# Fitting a minibinder to a Nocardia DUF6301 protein

Let's start with the surface our binder covers. On this DUF6301 family protein from Nocardia, it runs across several strands, the adjoining loops and part of a helix, mixing arginines with aromatic, aliphatic and polar side chains.

Here is the target: MQVDIEGAVRIAALAKEFDWTGYVDDLPQFCDLAGWEIARSGENGATLRTDMDVRRPEARVFKQKRIFEYISPYVTDIVDRSVQWGEARKLVVDAFADLGNALISTIGIPDRTIPGIHPAMGWDNLNISIDLRGSLRSVSLELSNPKYR

And here is our starting minibinder, 75 residues long: MKKIKVYFSSLDDGFYADVDLDDLLPFKGNEELVRELIKEYIFEDIWEAEDIKQIEDQLEDVVERILKIVKENEQ

A model of the two together, with the target as the first chain:
């Protein structure tokens, strides 16, 4: 399971410092700073091409009209479905811990934590929320508009 | 190793997703978690925002149908 810790930390730090307006106009500016491309765009969202060192260096963007809702880059591989559930869970828990520790060292102590099999950490800033979430077969990083949480 | 293939209708061609039943069975006693896991599988196969918008009105019915299969699939 590939985990891009350096990429995740870089994007989280960038997102924390970026001057978010909450409008979709933020997207081209953020991508320019991140070194990402808008590969596809539509009325409900966009697909970004990222520089993450993972098998799917892509991010999803959701928006409603002119307001962005969230940006979610892949920061880990998705554990292949042929891998048994118990082994996939171990990989995800380890990846979450490694990413969580690196994020804490870089952007501080999270404001929210949820333990369990779907663990989560959240950092709430005035204009952006940053979340790390463990799922079944991957770990996600999410940059969300606090007005739509 | 049992998979459930699901179909979502749309104005154009429909969308298919595969949901791995074997991954859900360990959690069958926790319906809320199983619903979330079903959605994770669906959104891995149907993940672009424009495609999700086309099927979102069908999502709850599909998730509940799969949850019923999980609950009825003993052992």
């Amino acid at each position: 399971m590939q985990v891009d810790i350096e990429g995740a930390v870089r994007i989280a730090a960038l997102a924390k410092e970026f001057d978010w307006t909450g409008y979709v106009d933020d997207l081209p500016q953020f991508c320019d700073l991140a070194g990402w491309e808008i590969a596809r765009s539509g009325e409900n969202g966009a697909t970004l091409r990222t520089d993450m060192d993972v098998r799917r260096p892509e991010a999803r963007v959701f928006k409603q009209k002119r307001i962005f809702e969230y940006i979610s880059p892949y920061v880990t591989d998705i554990v292949d479905r042929s891998v048994q559930w118990g082994e996939a869970r171990k990989l995800v828990v380890d990846a979450f811990a490694d990413l969580g520790n690196a994020l804490i060292s870089t952007i501080g102590i999270p404001d929210r934590t949820i333990p369990g099999i779907h663990p989560a950490m959240g950092w709430d800033n005035l204009n952006i929320s940053i979340d790390l979430r463990g799922s079944l077969r991957s770990v996600s990083l999410e940059l969300s508009n606090p007005k739509y949480r | 190793m049992k998979k459930i293939k699901v179909y979502f209708s749309s104005l154009d061609d429909g969308f298919y997703a595969d949901v791995d039943l074997d991954d859900l069975l360990p959690f069958k006693g926790n319906e809320e978690l199983v619903r979330e896991l079903i959605k994770e599988y669906i959104f891995e196969d149907i993940w672009e925002a424009e495609d999700i918008k086309q099927i979102e009105d069908q999502l709850e019915d599909v998730v509940e149908r799969i949850l019923k299969i999980v609950k009825e699939n003993e052992q």

All the structures and outcomes we discuss are computed predictions, not laboratory measurements. A script chooses edits to the binder, and each candidate is built from and compared with the best design so far, which we call the reference.

## 1. W47V/E48D/K53I

We begin with W47V/E48D/K53I, which is predicted to weaken binding. In the reference, loop residue W47 lies against target T47, R56, A59 and R60, while E48 pairs with target R40 and K53 touches target N44. Shortening the loop side chains may cost those contacts, but the candidate cannot be placed confidently. We keep the starting design.

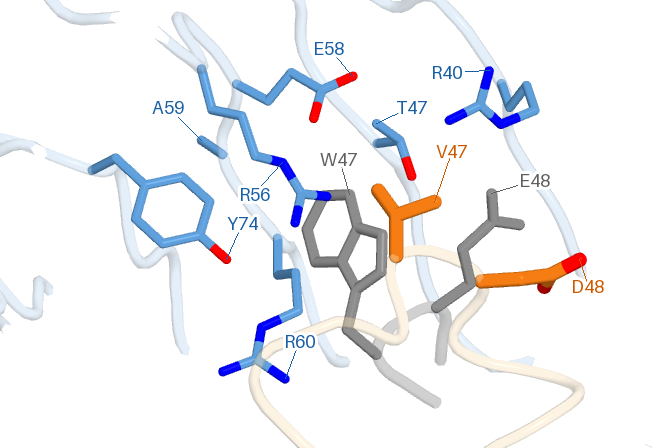
W47V/E48D laid onto the reference pose near target R40, T47 and R60, with old side chains gray, new ones orange and target residues blue. In every panel, a dashed line is a polar contact in that particular model; the discussion ignores those that don't recur across predictions.

## 2. F27L/E44L

F27L/E44L is predicted to leave binding about the same. The smaller L27 keeps target W85 but loses I117, while L44, on helix 2, settles against target I78, which the glutamate only grazes. Binder K3 also approaches the like charge of target R81. Gains and losses may cancel, and the reference stays.

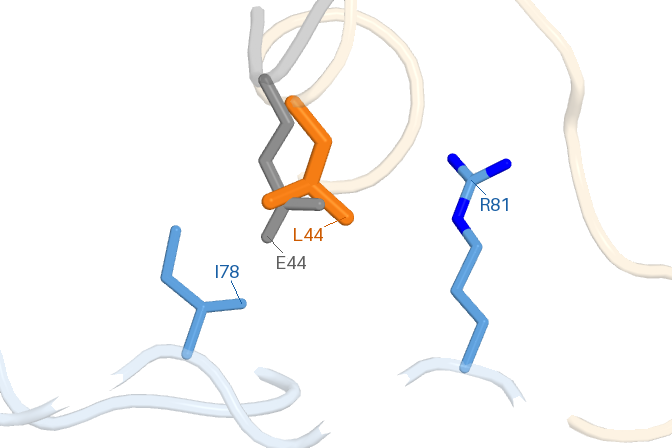
E44L beside target I78 and R81.

## 3. L37F/A49P/E50D

Together, L37F/A49P/E50D are predicted to strengthen binding. F37 keeps the leucine's contact with target L136. P49 adds target G45 and A46 to the alanine's F62, and D50 preserves hydrogen bonds to target E43 and N44. Proline often suits the start of a helix, so it may steady helix 3, though no edit is isolated. Elsewhere, binder P26 gains target W85 and D23 loses target R137. This becomes our reference.

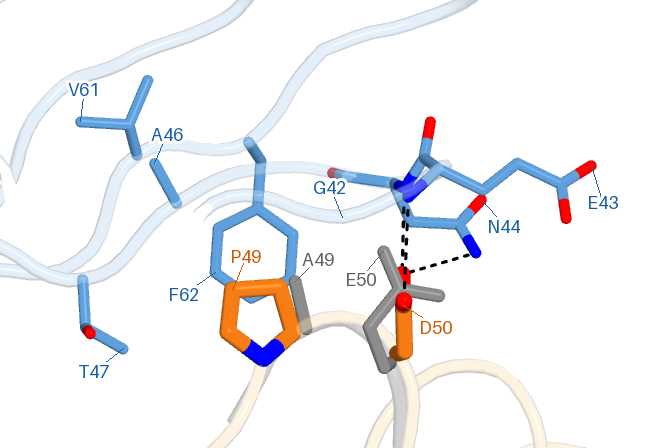
A49P/E50D near target G42, E43, N44, A46 and F62.

## 4. I46V/W47E/Q58S

I46V/W47E/Q58S is predicted to weaken binding sharply, and we discard it. I46 only brushes the target and Q58 has no lasting contact, so suspicion falls on position 47. Glutamate there replaces a broad ring with a negative charge near target E58. Without a reliable pose, that repulsion remains a guess.

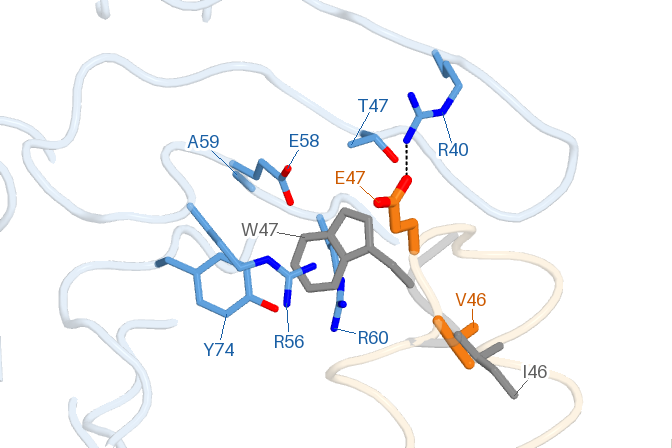
I46V/W47E near target R56, E58, R60 and Y74.

## 5. Y41N/P49R

With Y41N/P49R, binding is predicted to weaken greatly. In the reference, Y41 rests on target R81, and P49 fits against target G45, A46 and F62. Asparagine may offer too little surface and arginine too much bulk, but no dependable pose emerges. Neither edit is kept.

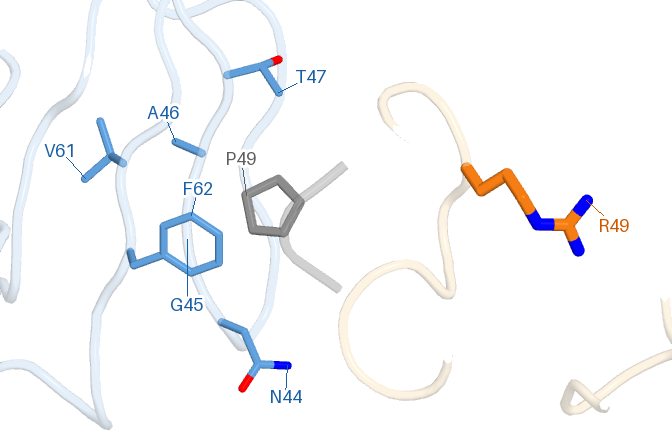
P49R laid onto the reference pose beside target G45, A46 and F62.

## 6. F27Y/W47R

Next comes F27Y/W47R, which is predicted to strengthen binding. With its added hydroxyl, loop residue Y27 hydrogen-bonds to target W85 and H118 while lying against both. R47 trades the tryptophan's broad packing for a salt bridge to target E58, despite sitting against the positive R56. Binder D23 also recovers its bridge to target R137. Better polar pairing plausibly explains the gain, and both edits carry forward.

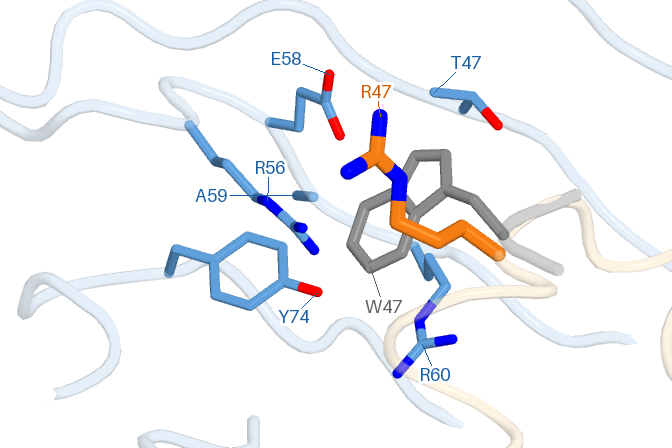
W47R among target R56, E58, R60 and Y74.

## 7. E40K/P49F

E40K/P49F is predicted to weaken binding severely. On helix 2 of the reference, E40 accepts a hydrogen bond from the backbone of target L136, which a lysine side chain cannot do. Phenylalanine may also crowd the proline's seat by target G45 and A46. The new pose is uncertain, and the reference holds.

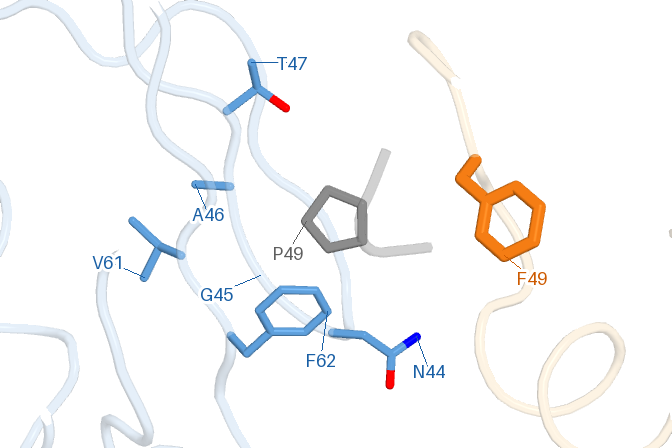
P49F overlaid on the reference pose near target G45, A46 and F62.

## 8. Y27F/F37L

Y27F/F37L restores two starting residues and is predicted to weaken binding substantially. F27 touches target W85 and I117 but loses the hydrogen bonds to W85 and H118. L37 keeps target L136 but lets go of H118. Both edits withdraw from that histidine, suggesting that it matters, so we retain Y27 and F37.

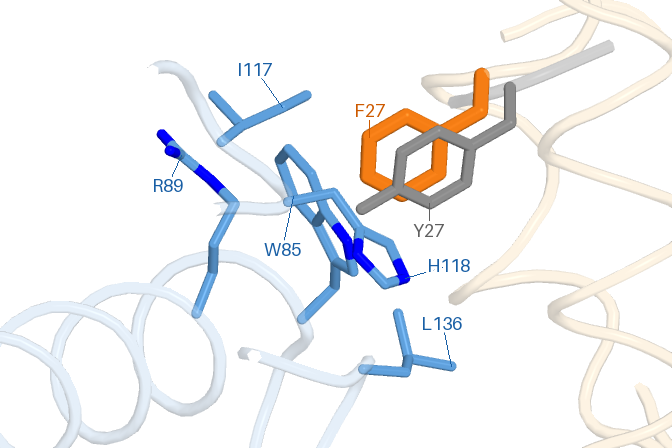
Y27F near target W85, I117, H118 and L136.

## 9. E44Y/P49F/D50R

For E44Y/P49F/D50R, the prediction is much weaker binding. The edits remove the acid that pairs with target R81, the proline against target F62, and the aspartate that hydrogen-bonds to target E43 and N44. Any of these could be responsible, and there is no trustworthy pose to consult. We set the candidate aside.

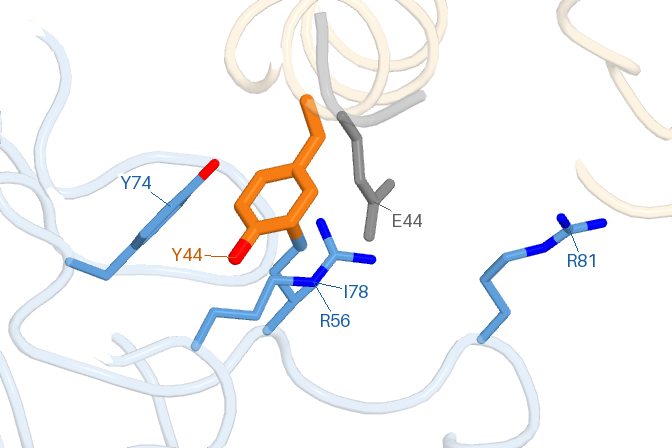
E44Y beside target R56, Y74, I78 and R81.

## 10. F37L/P49A

F37L/P49A is predicted to weaken binding markedly, so the reference stands. The candidate has no clear placement, but the starting design offers a clue: there, L37 reaches only target L136, and A49 only target F62. The phenylalanine and proline rings probably fill their sites more completely.

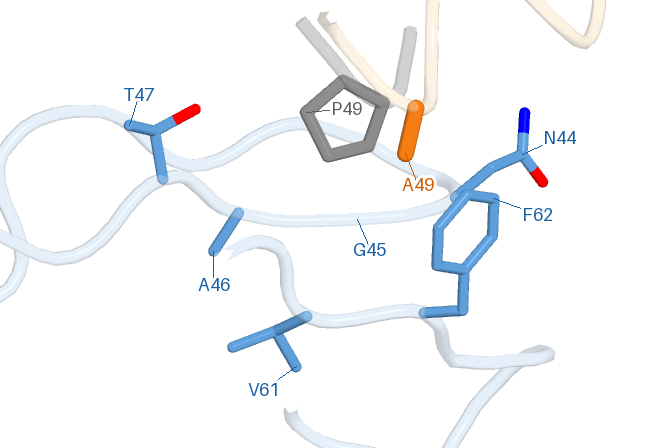
P49A near target G45, A46 and F62.

## 11. E48H/P49S

Binding is predicted to weaken greatly with E48H/P49S. In the reference, E48 pairs with target R40 and hydrogen-bonds to target T47. Histidine gives up the negative charge, while serine lacks proline's rigidity and nonpolar surface. Either loss could matter, though the new contacts are unresolved. We keep neither edit.

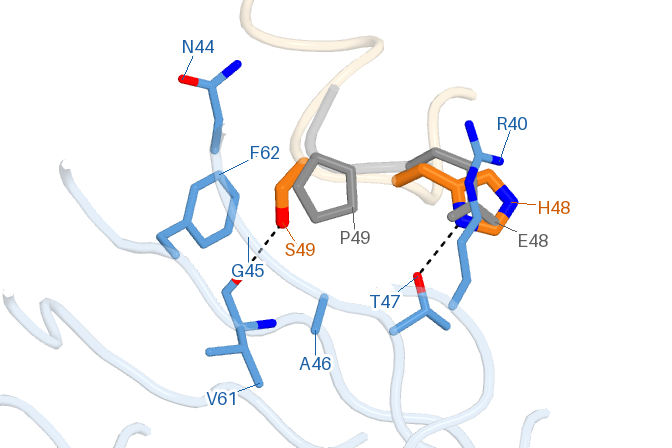
E48H/P49S near target R40, A46, T47 and F62.

## 12. E36Q/E48F

Now take E36Q/E48F, which is predicted to strengthen binding. Q36 loses a salt bridge to target R133, and F48 exchanges the bridge to target R40 for packing against R40 and S41. Binder Y27 also gains target L136. Exposed salt bridges compete with water, so an aromatic face against arginine may be worth more here. Both edits enter the reference, their separate contributions unknown.

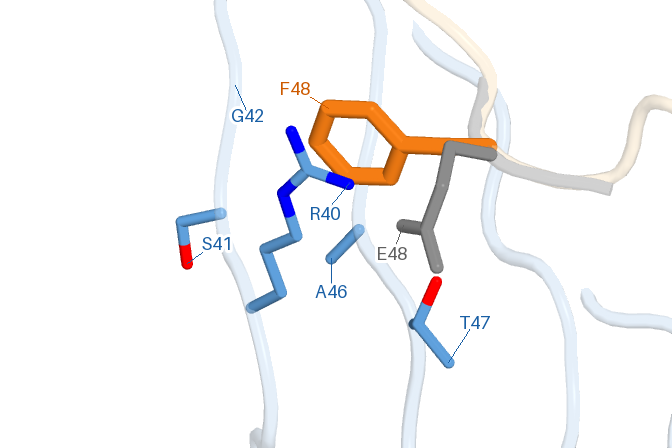
E48F beside target R40, S41 and T47.

## 13. P26I/D51Y

P26I/D51Y is predicted to weaken binding sharply. Local contacts don't explain it: position 26 still touches target W85, and position 51 still skims target R40. Elsewhere, binder D18 loses target R81, and D23 loses target L136 and R137, so perhaps the proline shapes its loop to position nearby residues. The reference is unchanged.

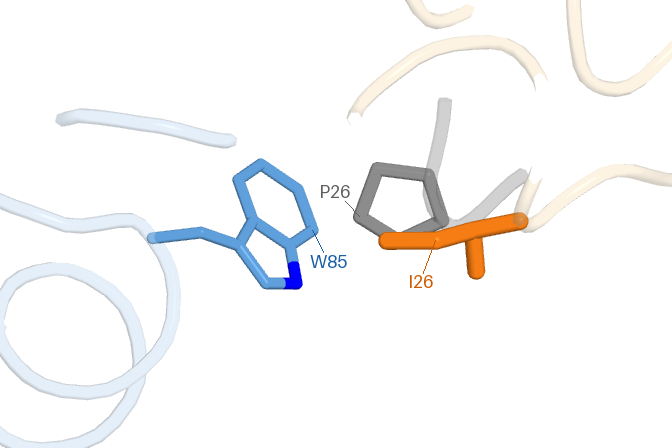
P26I beside target W85.

## 14. E40Q/E44I

Removing two acids from helix 2 with E40Q/E44I is predicted to weaken binding. Q40 keeps the hydrogen bond to target L136, and I44 keeps its contacts with target R56 and I78. Their salt bridges to target R133 and R81 disappear, a likely cost even though binder D45 now pairs with R81. We keep both glutamates.

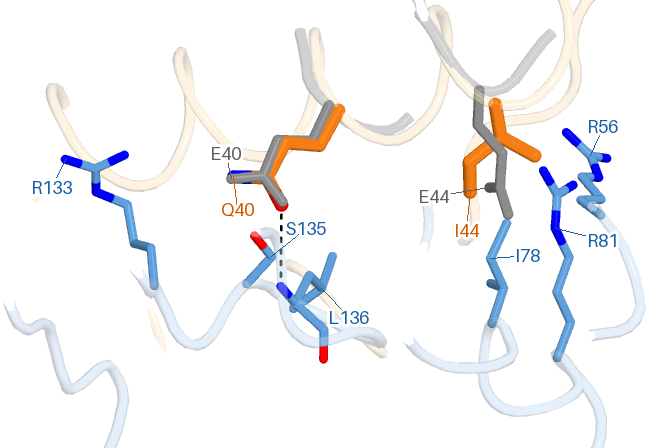
E40Q/E44I near target I78, R81, R133 and L136.

## 15. D20W/D23A/K53S

The combination D20W/D23A/K53S is predicted to weaken binding. W20, on strand 2, spreads over target V83, Q84 and W85 and hydrogen-bonds to the target backbone. However, the aspartates' bridges to target R81 and R137 vanish, S53 scarcely reaches target N44, and Y27 loses its hydrogen bond to target W85. The new contacts apparently cannot compensate, so we move on without these edits.

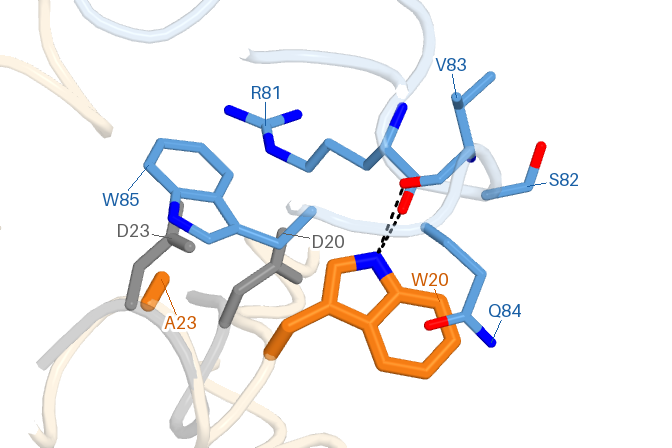
D20W/D23A near target R81, V83, Q84 and W85, with the old binder laid onto the new pose.

## 16. F37L/F48N

With F37L/F48N, binding is predicted to weaken a great deal. L37 retains target H118 and L136 this time, whereas N48 hardly meets target R40 and loses S41. Neighbouring P49 also loses target A46. That points toward the missing ring at position 48, although every candidate with F37L fares poorly. Both phenylalanines stay.

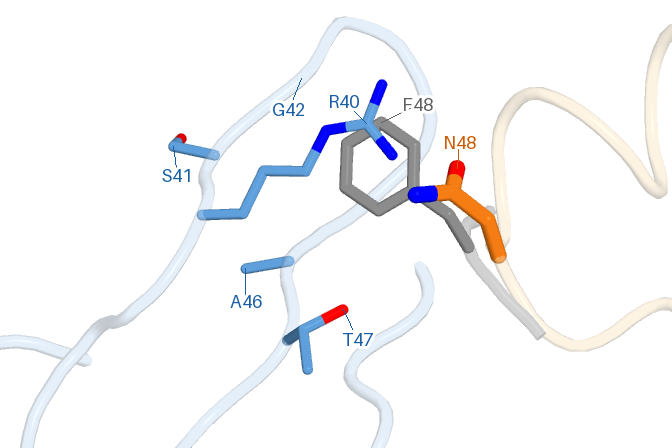
F48N beside target R40, S41 and A46.

## 17. F48W/D50Y

F48W/D50Y is predicted to weaken binding severely and is dropped. Tryptophan may be oversized for the site on target R40 and S41, and tyrosine is unlikely to reproduce the compact aspartate's hydrogen bonds to target E43 and N44. The candidate's placement is too uncertain to check either idea.

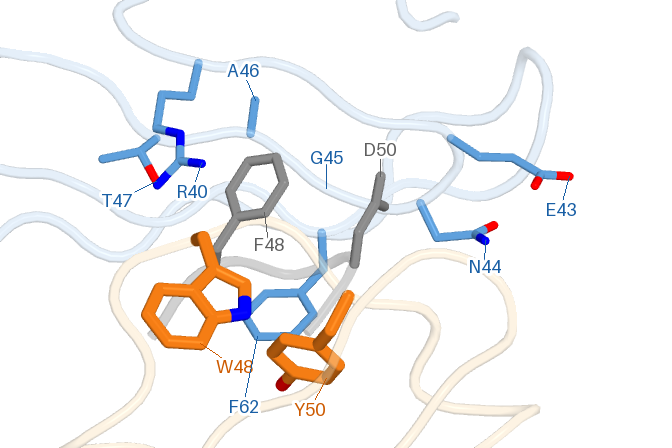
F48W/D50Y near target R40, E43, N44 and F62.

## 18. M1S/D50R

M1S/D50R is predicted to weaken binding greatly. M1 only grazes target R81, making D50R the likelier cause: arginine's side chain donates hydrogen bonds where the target's E43 and N44 backbone seems to want an acceptor. No reliable pose is available, and we keep the reference.

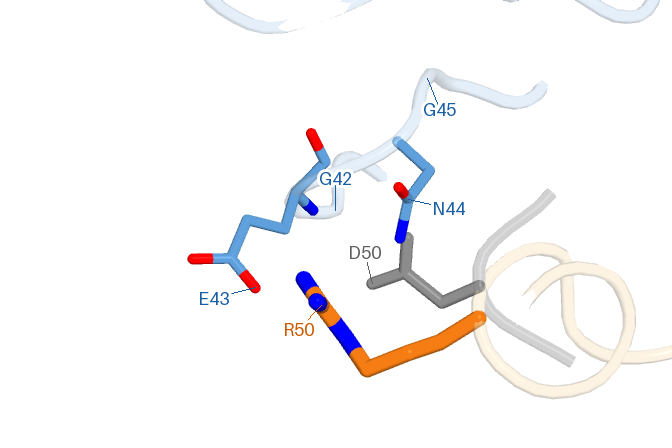
D50R laid onto the reference pose beside target G42, E43, N44 and G45.

## What this target wants

The overall best is candidate 12, carrying F27Y/E36Q/L37F/W47R/E48F/A49P/E50D. Its interface is confidently modelled, and it is predicted to bind far more strongly than the starting design.

Here is its sequence: MKKIKVYFSSLDDGFYADVDLDDLLPYKGNEELVRQFIKEYIFEDIRFPDDIKQIEDQLEDVVERILKIVKENEQ

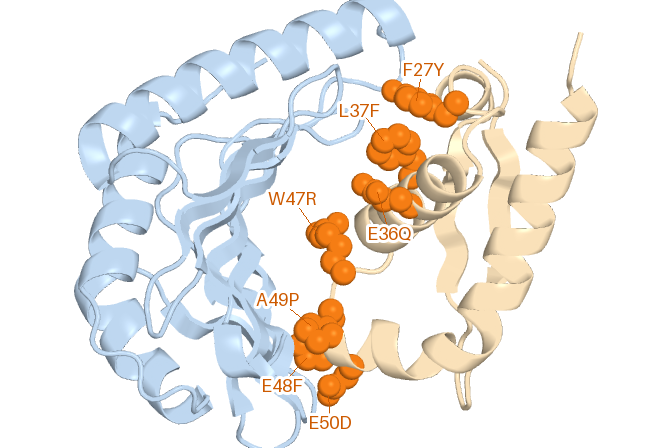
The whole final complex, with the target pale blue, the binder pale orange and side chains that differ from the start as orange spheres.

So what do the predictions favor? Since the edits come in groups, each preference is an inference. Around the start of helix 3, they favor a closely fitted run: arginine at binder position 47 pairing with target E58, phenylalanine at 48 against target R40, proline at 49 against target G45, A46 and F62, and a short acid at 50 for the backbone of target E43 and N44.

At the patch formed by target W85, H118 and L136, they favor rings: proline at 26, a hydrogen-bonding tyrosine at 27 and phenylalanine at 37. Nearby, binder Y41 adds packing, and the acids D20, D23, E40 and E44 meet target R81, R133 and R137.

The predictions argue against replacing P49, putting bulky or positive residues at 50, placing valine or glutamate at 47, or stripping away those nearby acids. Yet a target arginine does not always call for an acid: at R40, the favored design offers an aromatic face.